# Shaping a minibinder's interface with a DUF3892 protein

The target is a bacterial DUF3892 domain-containing protein.

Target sequence: MANERRVDCVITSGQTEAHQRILAIGGEYQGSRWQDTQQEAIANIETGRKSYYVKEPGGPRVEVVVGSRNGKKYLKTENDGEQPNNLLSLRECR

Starting binder sequence: SSSSSSEDEDDRMYRMAIAMYMRMKAARENGAIGEAARRIRRALREAGMLRYIRAFERIVAIFEDQ

Nothing here was measured in a laboratory: the structures and all effects on binding are computed predictions.

## The first helix and the binder's tail

What do the binder replacements p.Asp11Arg and p.Arg28Thr do to the starting design? Predicted affinity falls sharply, so the start remains the working design. Binder Asp11 hydrogen-bonds to target Gln20 and forms a salt bridge with target Lys72, while binder Arg28 bonds to the backbone of target Arg94. The candidate has no reliable bound structure. Repulsion between the new arginine and Lys72 is plausible, but the two effects cannot be separated.

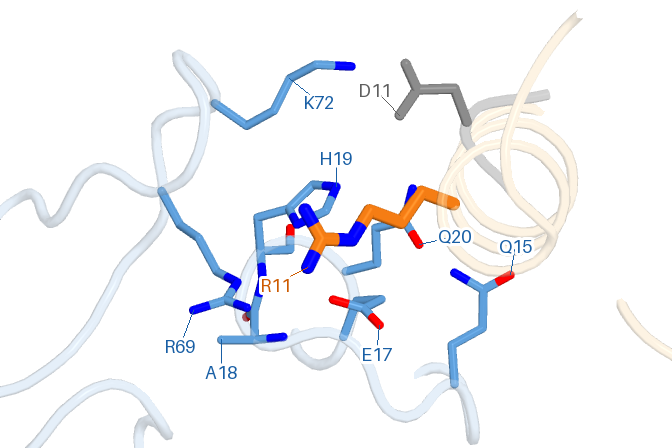
The replacement p.Asp11Arg laid onto the earlier pose, with the old side chain gray, the new one orange and target residues, including Gln20 and Lys72, blue. Throughout, dashed lines are the polar contacts of just the one model drawn; a bond that most other predictions lack is treated as absent in the text.

How does a candidate with p.Asp10Tyr, p.Asp11Ser, p.Ile62Val and p.Gln66Asn fare? It is predicted to bind far worse and is dropped. In the working design, both aspartates bond to target Gln20, Asp10 through a backbone hydrogen bond. Binder Ile62 rests against target Ile11 and Glu92, and binder Gln66 against target Arg94. With both ends of the interface altered and the new placement uncertain, no single replacement can be blamed.

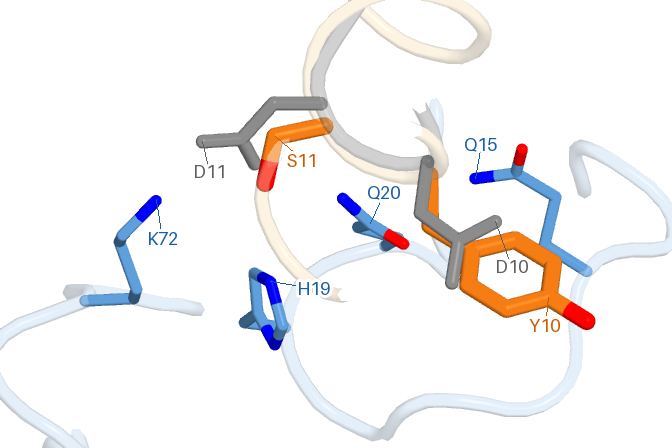
The replacements p.Asp11Ser and p.Asp10Tyr overlaid on the earlier pose, near target Gln15, Gln20 and Lys72.

What follows from reversing a charge with p.Lys25Asp? A large fall in predicted affinity rules it out. Binder Lys25, on the first helix, hydrogen-bonds to the backbone of target Gln35. Aspartate is much shorter and its charged side chain cannot donate that bond, which may be why no dependable complex emerges.

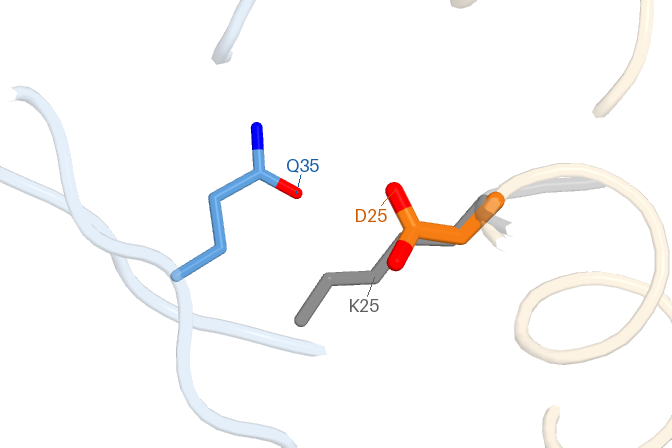
The replacement p.Lys25Asp overlaid on the earlier pose, beside target Gln35.

What is the effect of p.Asp11Asn alone? Predicted affinity drops steeply, and Asp11 stays. Asparagine is about the same size and could still hydrogen-bond to target Gln20, but it has no charge to pair with target Lys72. Since so small a change leaves the binder without a convincing placement, negative charge probably matters here.

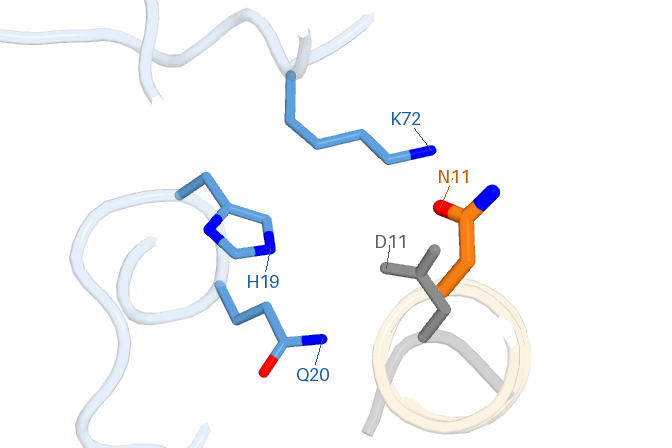
The replacement p.Asp11Asn with target His19, Gln20 and Lys72.

How do p.Met13Lys and p.Arg28Gln act together? Predicted affinity is essentially unchanged, and neither is kept. Binder Met13 lies against target Gln15, which lysine only grazes, and binder Gln28 gives up the bond to the backbone of target Arg94. The bonds from binder Asp11 to target Gln20 and binder Asp65 to target Arg94 also go, while binder Tyr14 gains a backbone bond to Gln15. Hydrogen bonding to Arg94 therefore seems dispensable.

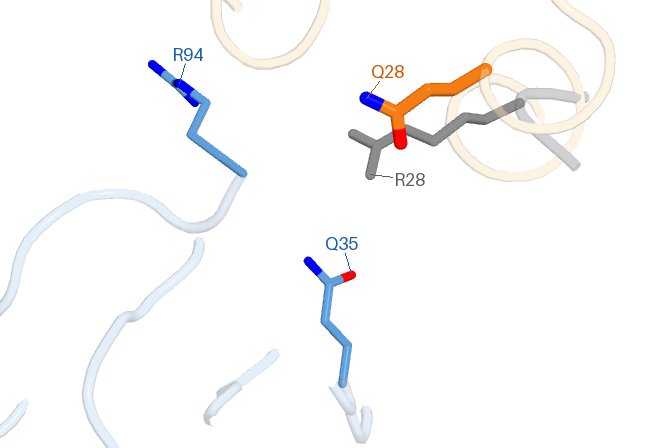
The replacement p.Arg28Gln with target Gln35 and Arg94.

What happens when p.Asp11Glu lengthens the acidic side chain? The candidate is predicted to bind about as well, leaving the working design as it is. Binder Glu11 keeps the hydrogen bond to target Gln20 but lacks the salt bridge to target Lys72, and binder Asp65 loses its bond to target Arg94. Set beside the asparagine result, this suggests that carrying a negative charge matters more than holding one particular ion pair.

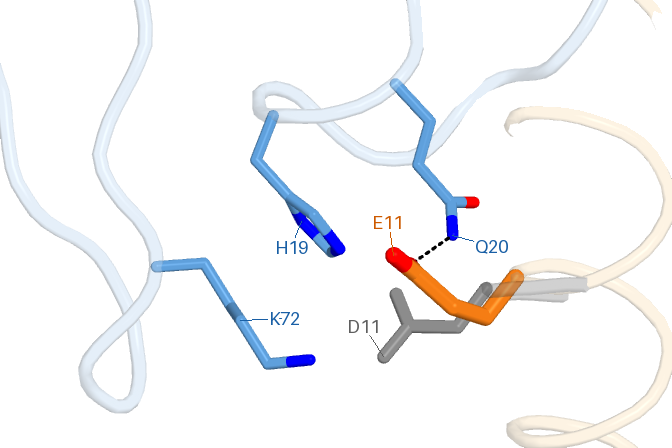
The replacement p.Asp11Glu with target His19, Gln20 and Lys72.

## The target's strands and their edges

Where do p.Ile18Ala, p.Met22Phe, p.Arg58Leu and p.Ile59Val leave the binder? It is predicted to bind much worse, and all four are discarded. Binder Ile18 and Ile59 cover target Leu23 from the first and third helices, binder Met22 meets target Thr37, and binder Arg58 bonds to target Thr12 and lies against Gly14. Shrinking both isoleucines could uncover the hydrophobic Leu23, but there is no trustworthy structure to distinguish that from the other changes.

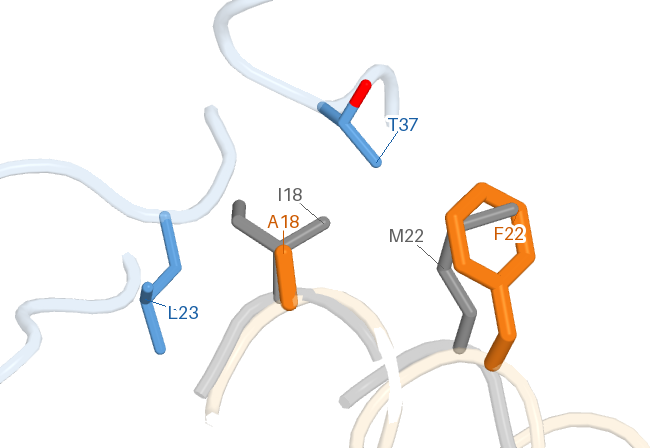
The replacements p.Met22Phe and p.Ile18Ala overlaid on the earlier pose, near target Leu23 and Thr37.

What comes of exchanging one basic residue for another in p.Lys25Arg? Predicted affinity rises, and this candidate becomes the working design. Binder Arg25 retains the bond to the backbone of target Gln35 and adds a salt bridge with target Glu40. Its broad, charged guanidinium group probably lets it serve both partners at once. Elsewhere, binder Tyr14 gains a backbone bond to target Gln15, and binder Arg58 comes away from target Gly14.

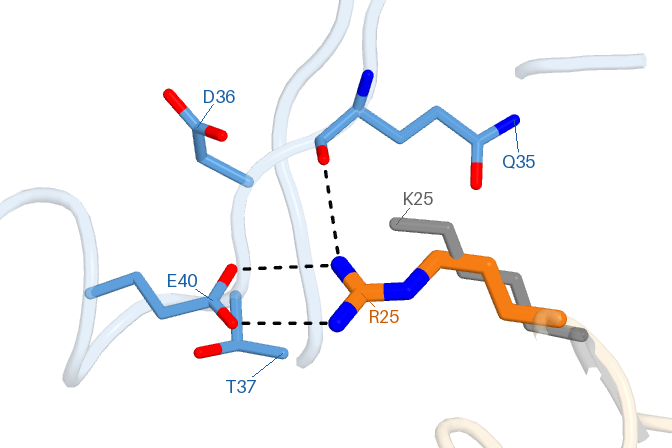
The replacement p.Lys25Arg with target Gln35, Asp36, Thr37 and Glu40.

How does p.Arg58Leu behave by itself? It lowers predicted affinity greatly, so the arginine is retained. In the working design, binder Arg58 now hydrogen-bonds to the backbone of target Ser13. A leucine side chain cannot do so, and the candidate's position on the target becomes uncertain. The third helix appears to need a polar anchor at this edge.

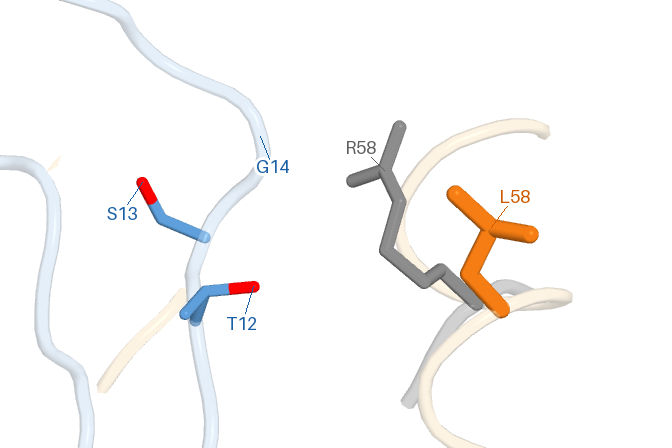
The replacement p.Arg58Leu overlaid on the earlier pose, near target Thr12, Ser13 and Gly14.

What does p.Arg25His do? Predicted binding is far worse, and Arg25 remains. Histidine is shorter and mostly uncharged at neutral pH, so it is unlikely to reach the backbone of target Gln35 while pairing with target Glu40. No reliable complex is available to check this, but all the residues tried here fit a preference for length and positive charge.

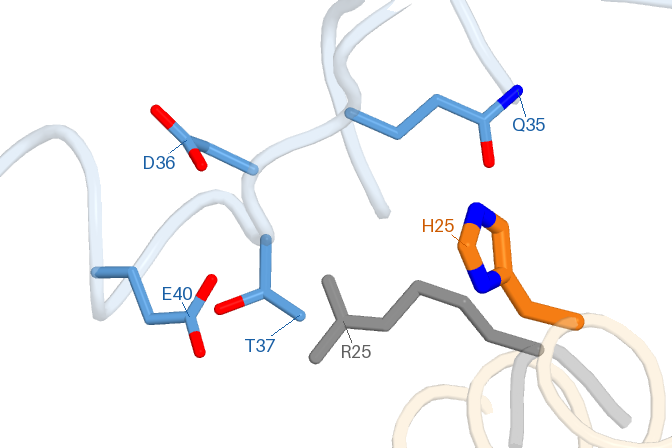
The replacement p.Arg25His with target Gln35, Asp36, Thr37 and Glu40.

What if two aromatic positions change, with p.Tyr14Glu and p.Tyr21Trp? Predicted affinity falls a long way, and both tyrosines stay. Binder Tyr14 nestles among target Ser13, Gln20, Ile22 and Leu23, with hydrogen bonds that include Gln38 and the Ile22 backbone. Binder Tyr21 covers target Ile11, Ala24 and Thr37 and bonds to Gln35. Glutamate removes a ring, while tryptophan adds bulk and lacks the hydroxyl. Either could explain why the candidate finds no clear seat.

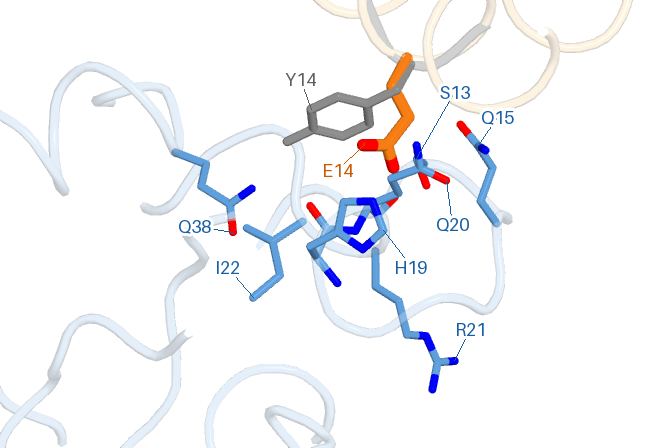
The replacement p.Tyr14Glu overlaid on the earlier pose, near target Ser13, Gln20, Ile22 and Gln38.

What is the result of p.Met22Leu, p.Arg28Phe, p.Arg58Ile and p.Asp65Ser? The candidate is predicted to bind far worse and is set aside. Binder Met22, Arg28 and Asp65 only skim the target in the working design, whereas Arg58 bonds to the backbone of target Ser13. The new placement is unresolved. Losing Arg58 is the leading suspect, given the leucine result, though the others may contribute.

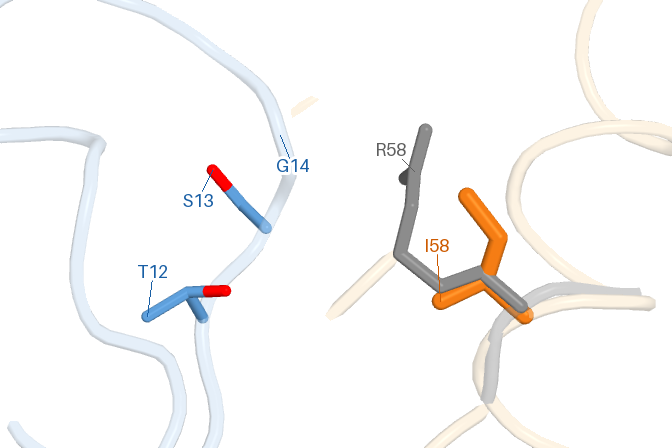
The replacement p.Arg58Ile overlaid on the earlier pose, near target Thr12, Ser13 and Gly14.

## Around target Leu23 and the loop before it

How does the binder respond to p.Ala17Glu and p.Ile18Met? It is predicted to bind better, and both enter the working design. Binder Ala17 and Ile18 touch only target Leu23. Binder Glu17 keeps that contact, leans on target Ser13 and hydrogen-bonds to target Gln15 and the Gly14 backbone. Binder Met18 stretches from Leu23 to target Thr37 and Gln39. Binder Arg58 also settles against Ser13, while Tyr14 loses its backbone bond to Gln15. Longer side chains plausibly fill unused space, though the gain belongs to the pair.

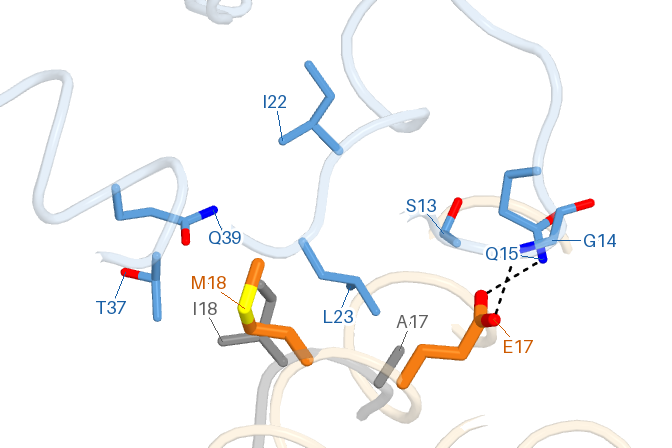
The replacements p.Ala17Glu and p.Ile18Met with target Ser13, Gly14, Gln15, Leu23, Thr37 and Gln39.

What do p.Asp8Ser and p.Asp10Ser change near the start of the first helix? Predicted affinity holds steady, and neither is adopted. Binder position 8 has no lasting contact in either form. Binder Ser10 hydrogen-bonds to target Gln20, which Asp10 now only brushes, so an added hydrogen bond need not bring a predicted gain.

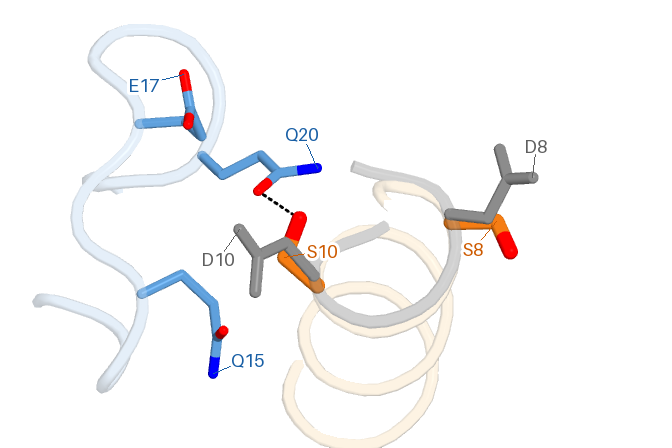
The replacements p.Asp10Ser and p.Asp8Ser with target Gln15, Glu17 and Gln20.

How does p.Asp11Glu fare in the present working design? Once again predicted affinity hardly moves, and Asp11 stays. This time the binder trades its hydrogen bond to target Gln20 for a salt bridge with target Lys72. Either acid seems acceptable, whichever of these partners it takes.

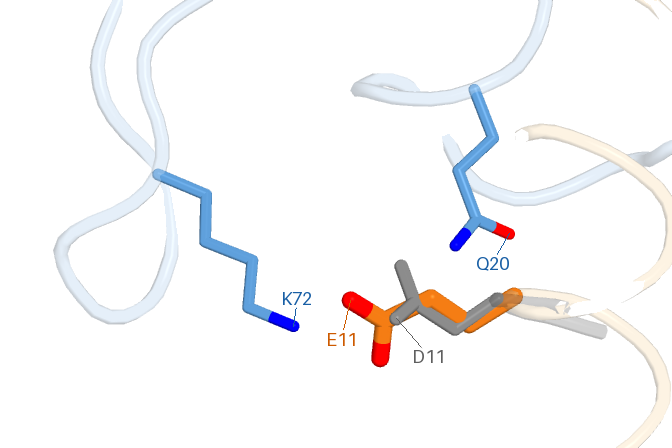
The replacement p.Asp11Glu with target Gln20 and Lys72.

What comes of combining p.Asp11His, p.Tyr14Asn, p.Glu17Leu and p.Met18Ser? Predicted affinity falls heavily, and none is carried forward. Binder His11 rests on target Gln20 and Lys72 without the former hydrogen bond. Binder Asn14 still bonds to target Gln38 and the Ile22 backbone, but loses the ring's packing against Ser13, Ile22 and Leu23. Binder Leu17 keeps only Leu23, and Ser18 scarcely reaches it. Binder Glu7 gains bonds to target Arg69 and Asn70 but approaches the like charge of target Glu17. Polar contacts apparently fail to compensate for thinner central packing, although the lost charge at binder position 11 may also count.

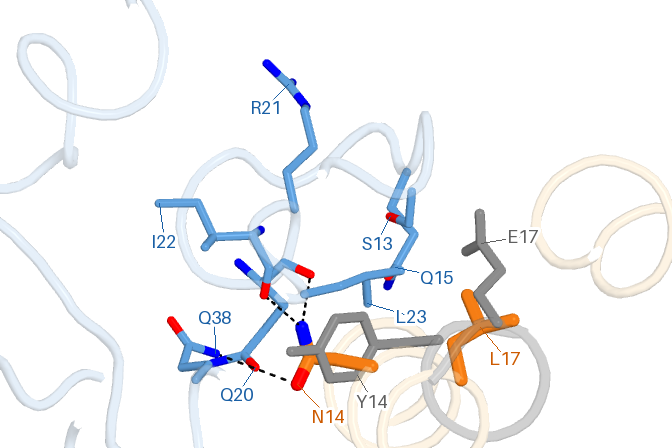
The replacements p.Tyr14Asn and p.Glu17Leu with target Ser13, Gln20, Ile22, Leu23 and Gln38.

What happens with p.Asp10Ser, p.Asp11Glu, p.Glu17Gln and p.Arg54Pro? Predicted affinity rises, and all four join the working design. Binder Ser10 and Glu11 both hydrogen-bond to target Gln20. Binder Gln17 still lies against target Ser13 and Leu23, but bonds to the Ser13 backbone in place of Gly14 and Gln15. Binder position 54, in the third helix, has no steady contact before or after, and Arg58 loses its packing on Ser13. Ser10 and Glu11 appear in earlier neutral candidates, which points toward Gln17, Pro54 or the combination, but the contacts do not settle the cause.

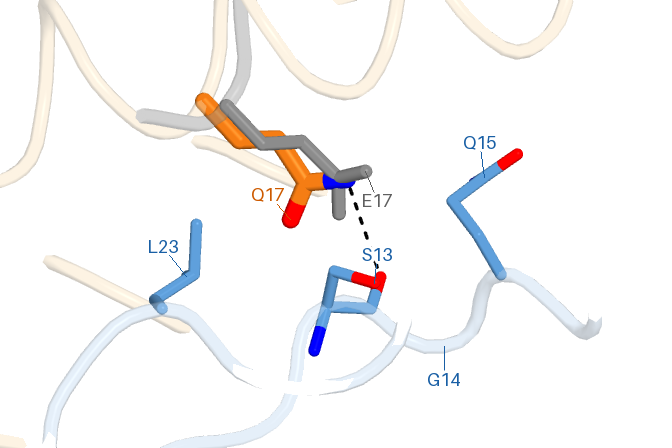
The replacement p.Glu17Gln with target Ser13, Gly14, Gln15 and Leu23.

What does p.Met18Arg do in the middle of the interface? The candidate is predicted to bind much worse, so Met18 stays. The methionine covers target Leu23 and Thr37, whereas arginine leaves them to lie against and bond with target Gln39. Binder Tyr14 also loses its packing on target Ile22, though binder Glu11 gains a bond to target His19. Nonpolar cover over Leu23 is probably worth more than these new hydrogen bonds.

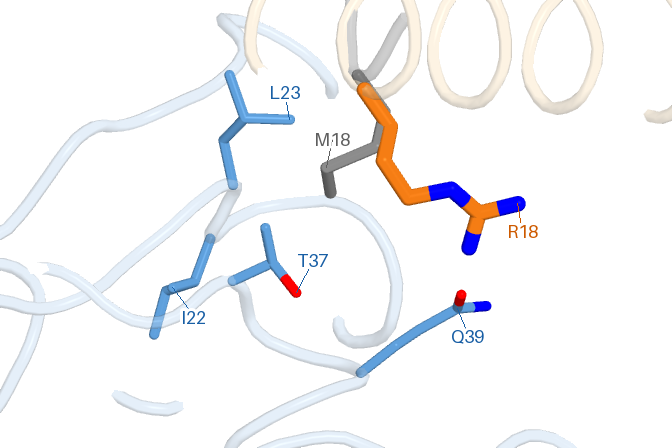
The replacement p.Met18Arg with target Ile22, Leu23, Thr37 and Gln39.

How does p.Met13Lys fare alone? Predicted affinity falls, and Met13 is retained. Both side chains lie against target Gln15, so the contacts do not explain the loss. The same replacement makes little difference alongside p.Arg28Gln in the starting design, suggesting that its effect depends on the surrounding sequence.

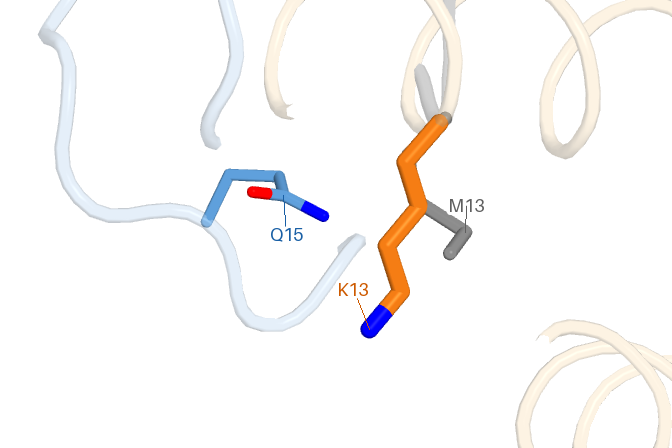
The replacement p.Met13Lys with target Gln15.

## The whole interface

The best design carries p.Asp10Ser, p.Asp11Glu, p.Ala17Gln, p.Ile18Met, p.Lys25Arg and p.Arg54Pro. It is predicted to bind far better than the start, with a confidently modelled interface.

Final binder sequence: SSSSSSEDESERMYRMQMAMYMRMRAARENGAIGEAARRIRRALREAGMLRYIPAFERIVAIFEDQ

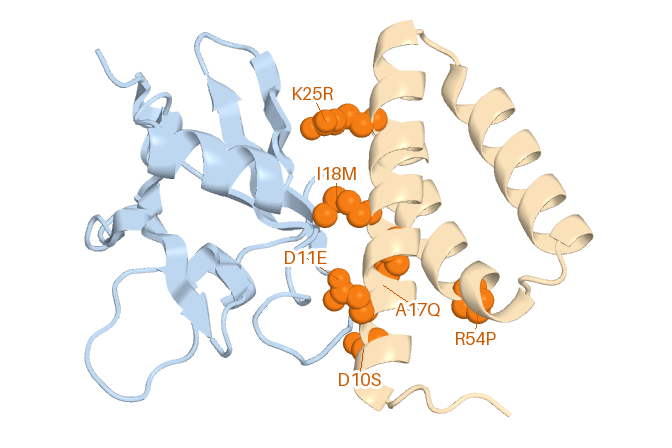
The whole final complex, with the target pale blue, the binder pale orange and side chains that differ from the start as orange spheres.

The predictions favor a binder that covers target Ile11, Ile22, Leu23, Ala24 and Thr37. Binder Tyr14 and Tyr21 supply both ring packing and hydrogen bonds there, although neither is tested alone, and nonpolar Met18 and Ile62 extend the cover. At binder position 17, the improved designs carry a long polar side chain that touches Leu23 and bonds to the backbone of the neighboring target loop.

Around this core, the predictions favor an acid at binder position 11, near target Gln20 and Lys72. They also favor a long basic residue at binder position 25, preferably arginine, for target Gln35 and Glu40, and arginine at binder position 58, beside target Thr12 and Ser13. Methionine is the safer choice at binder position 13, while positions 8, 10 and 28 appear to tolerate some polar replacements. The changes to avoid, by these predictions, are neutralizing position 11, putting a shorter neutral or acidic residue at 25, making 58 hydrophobic, and trading central packing for polar contacts, as arginine does at 18.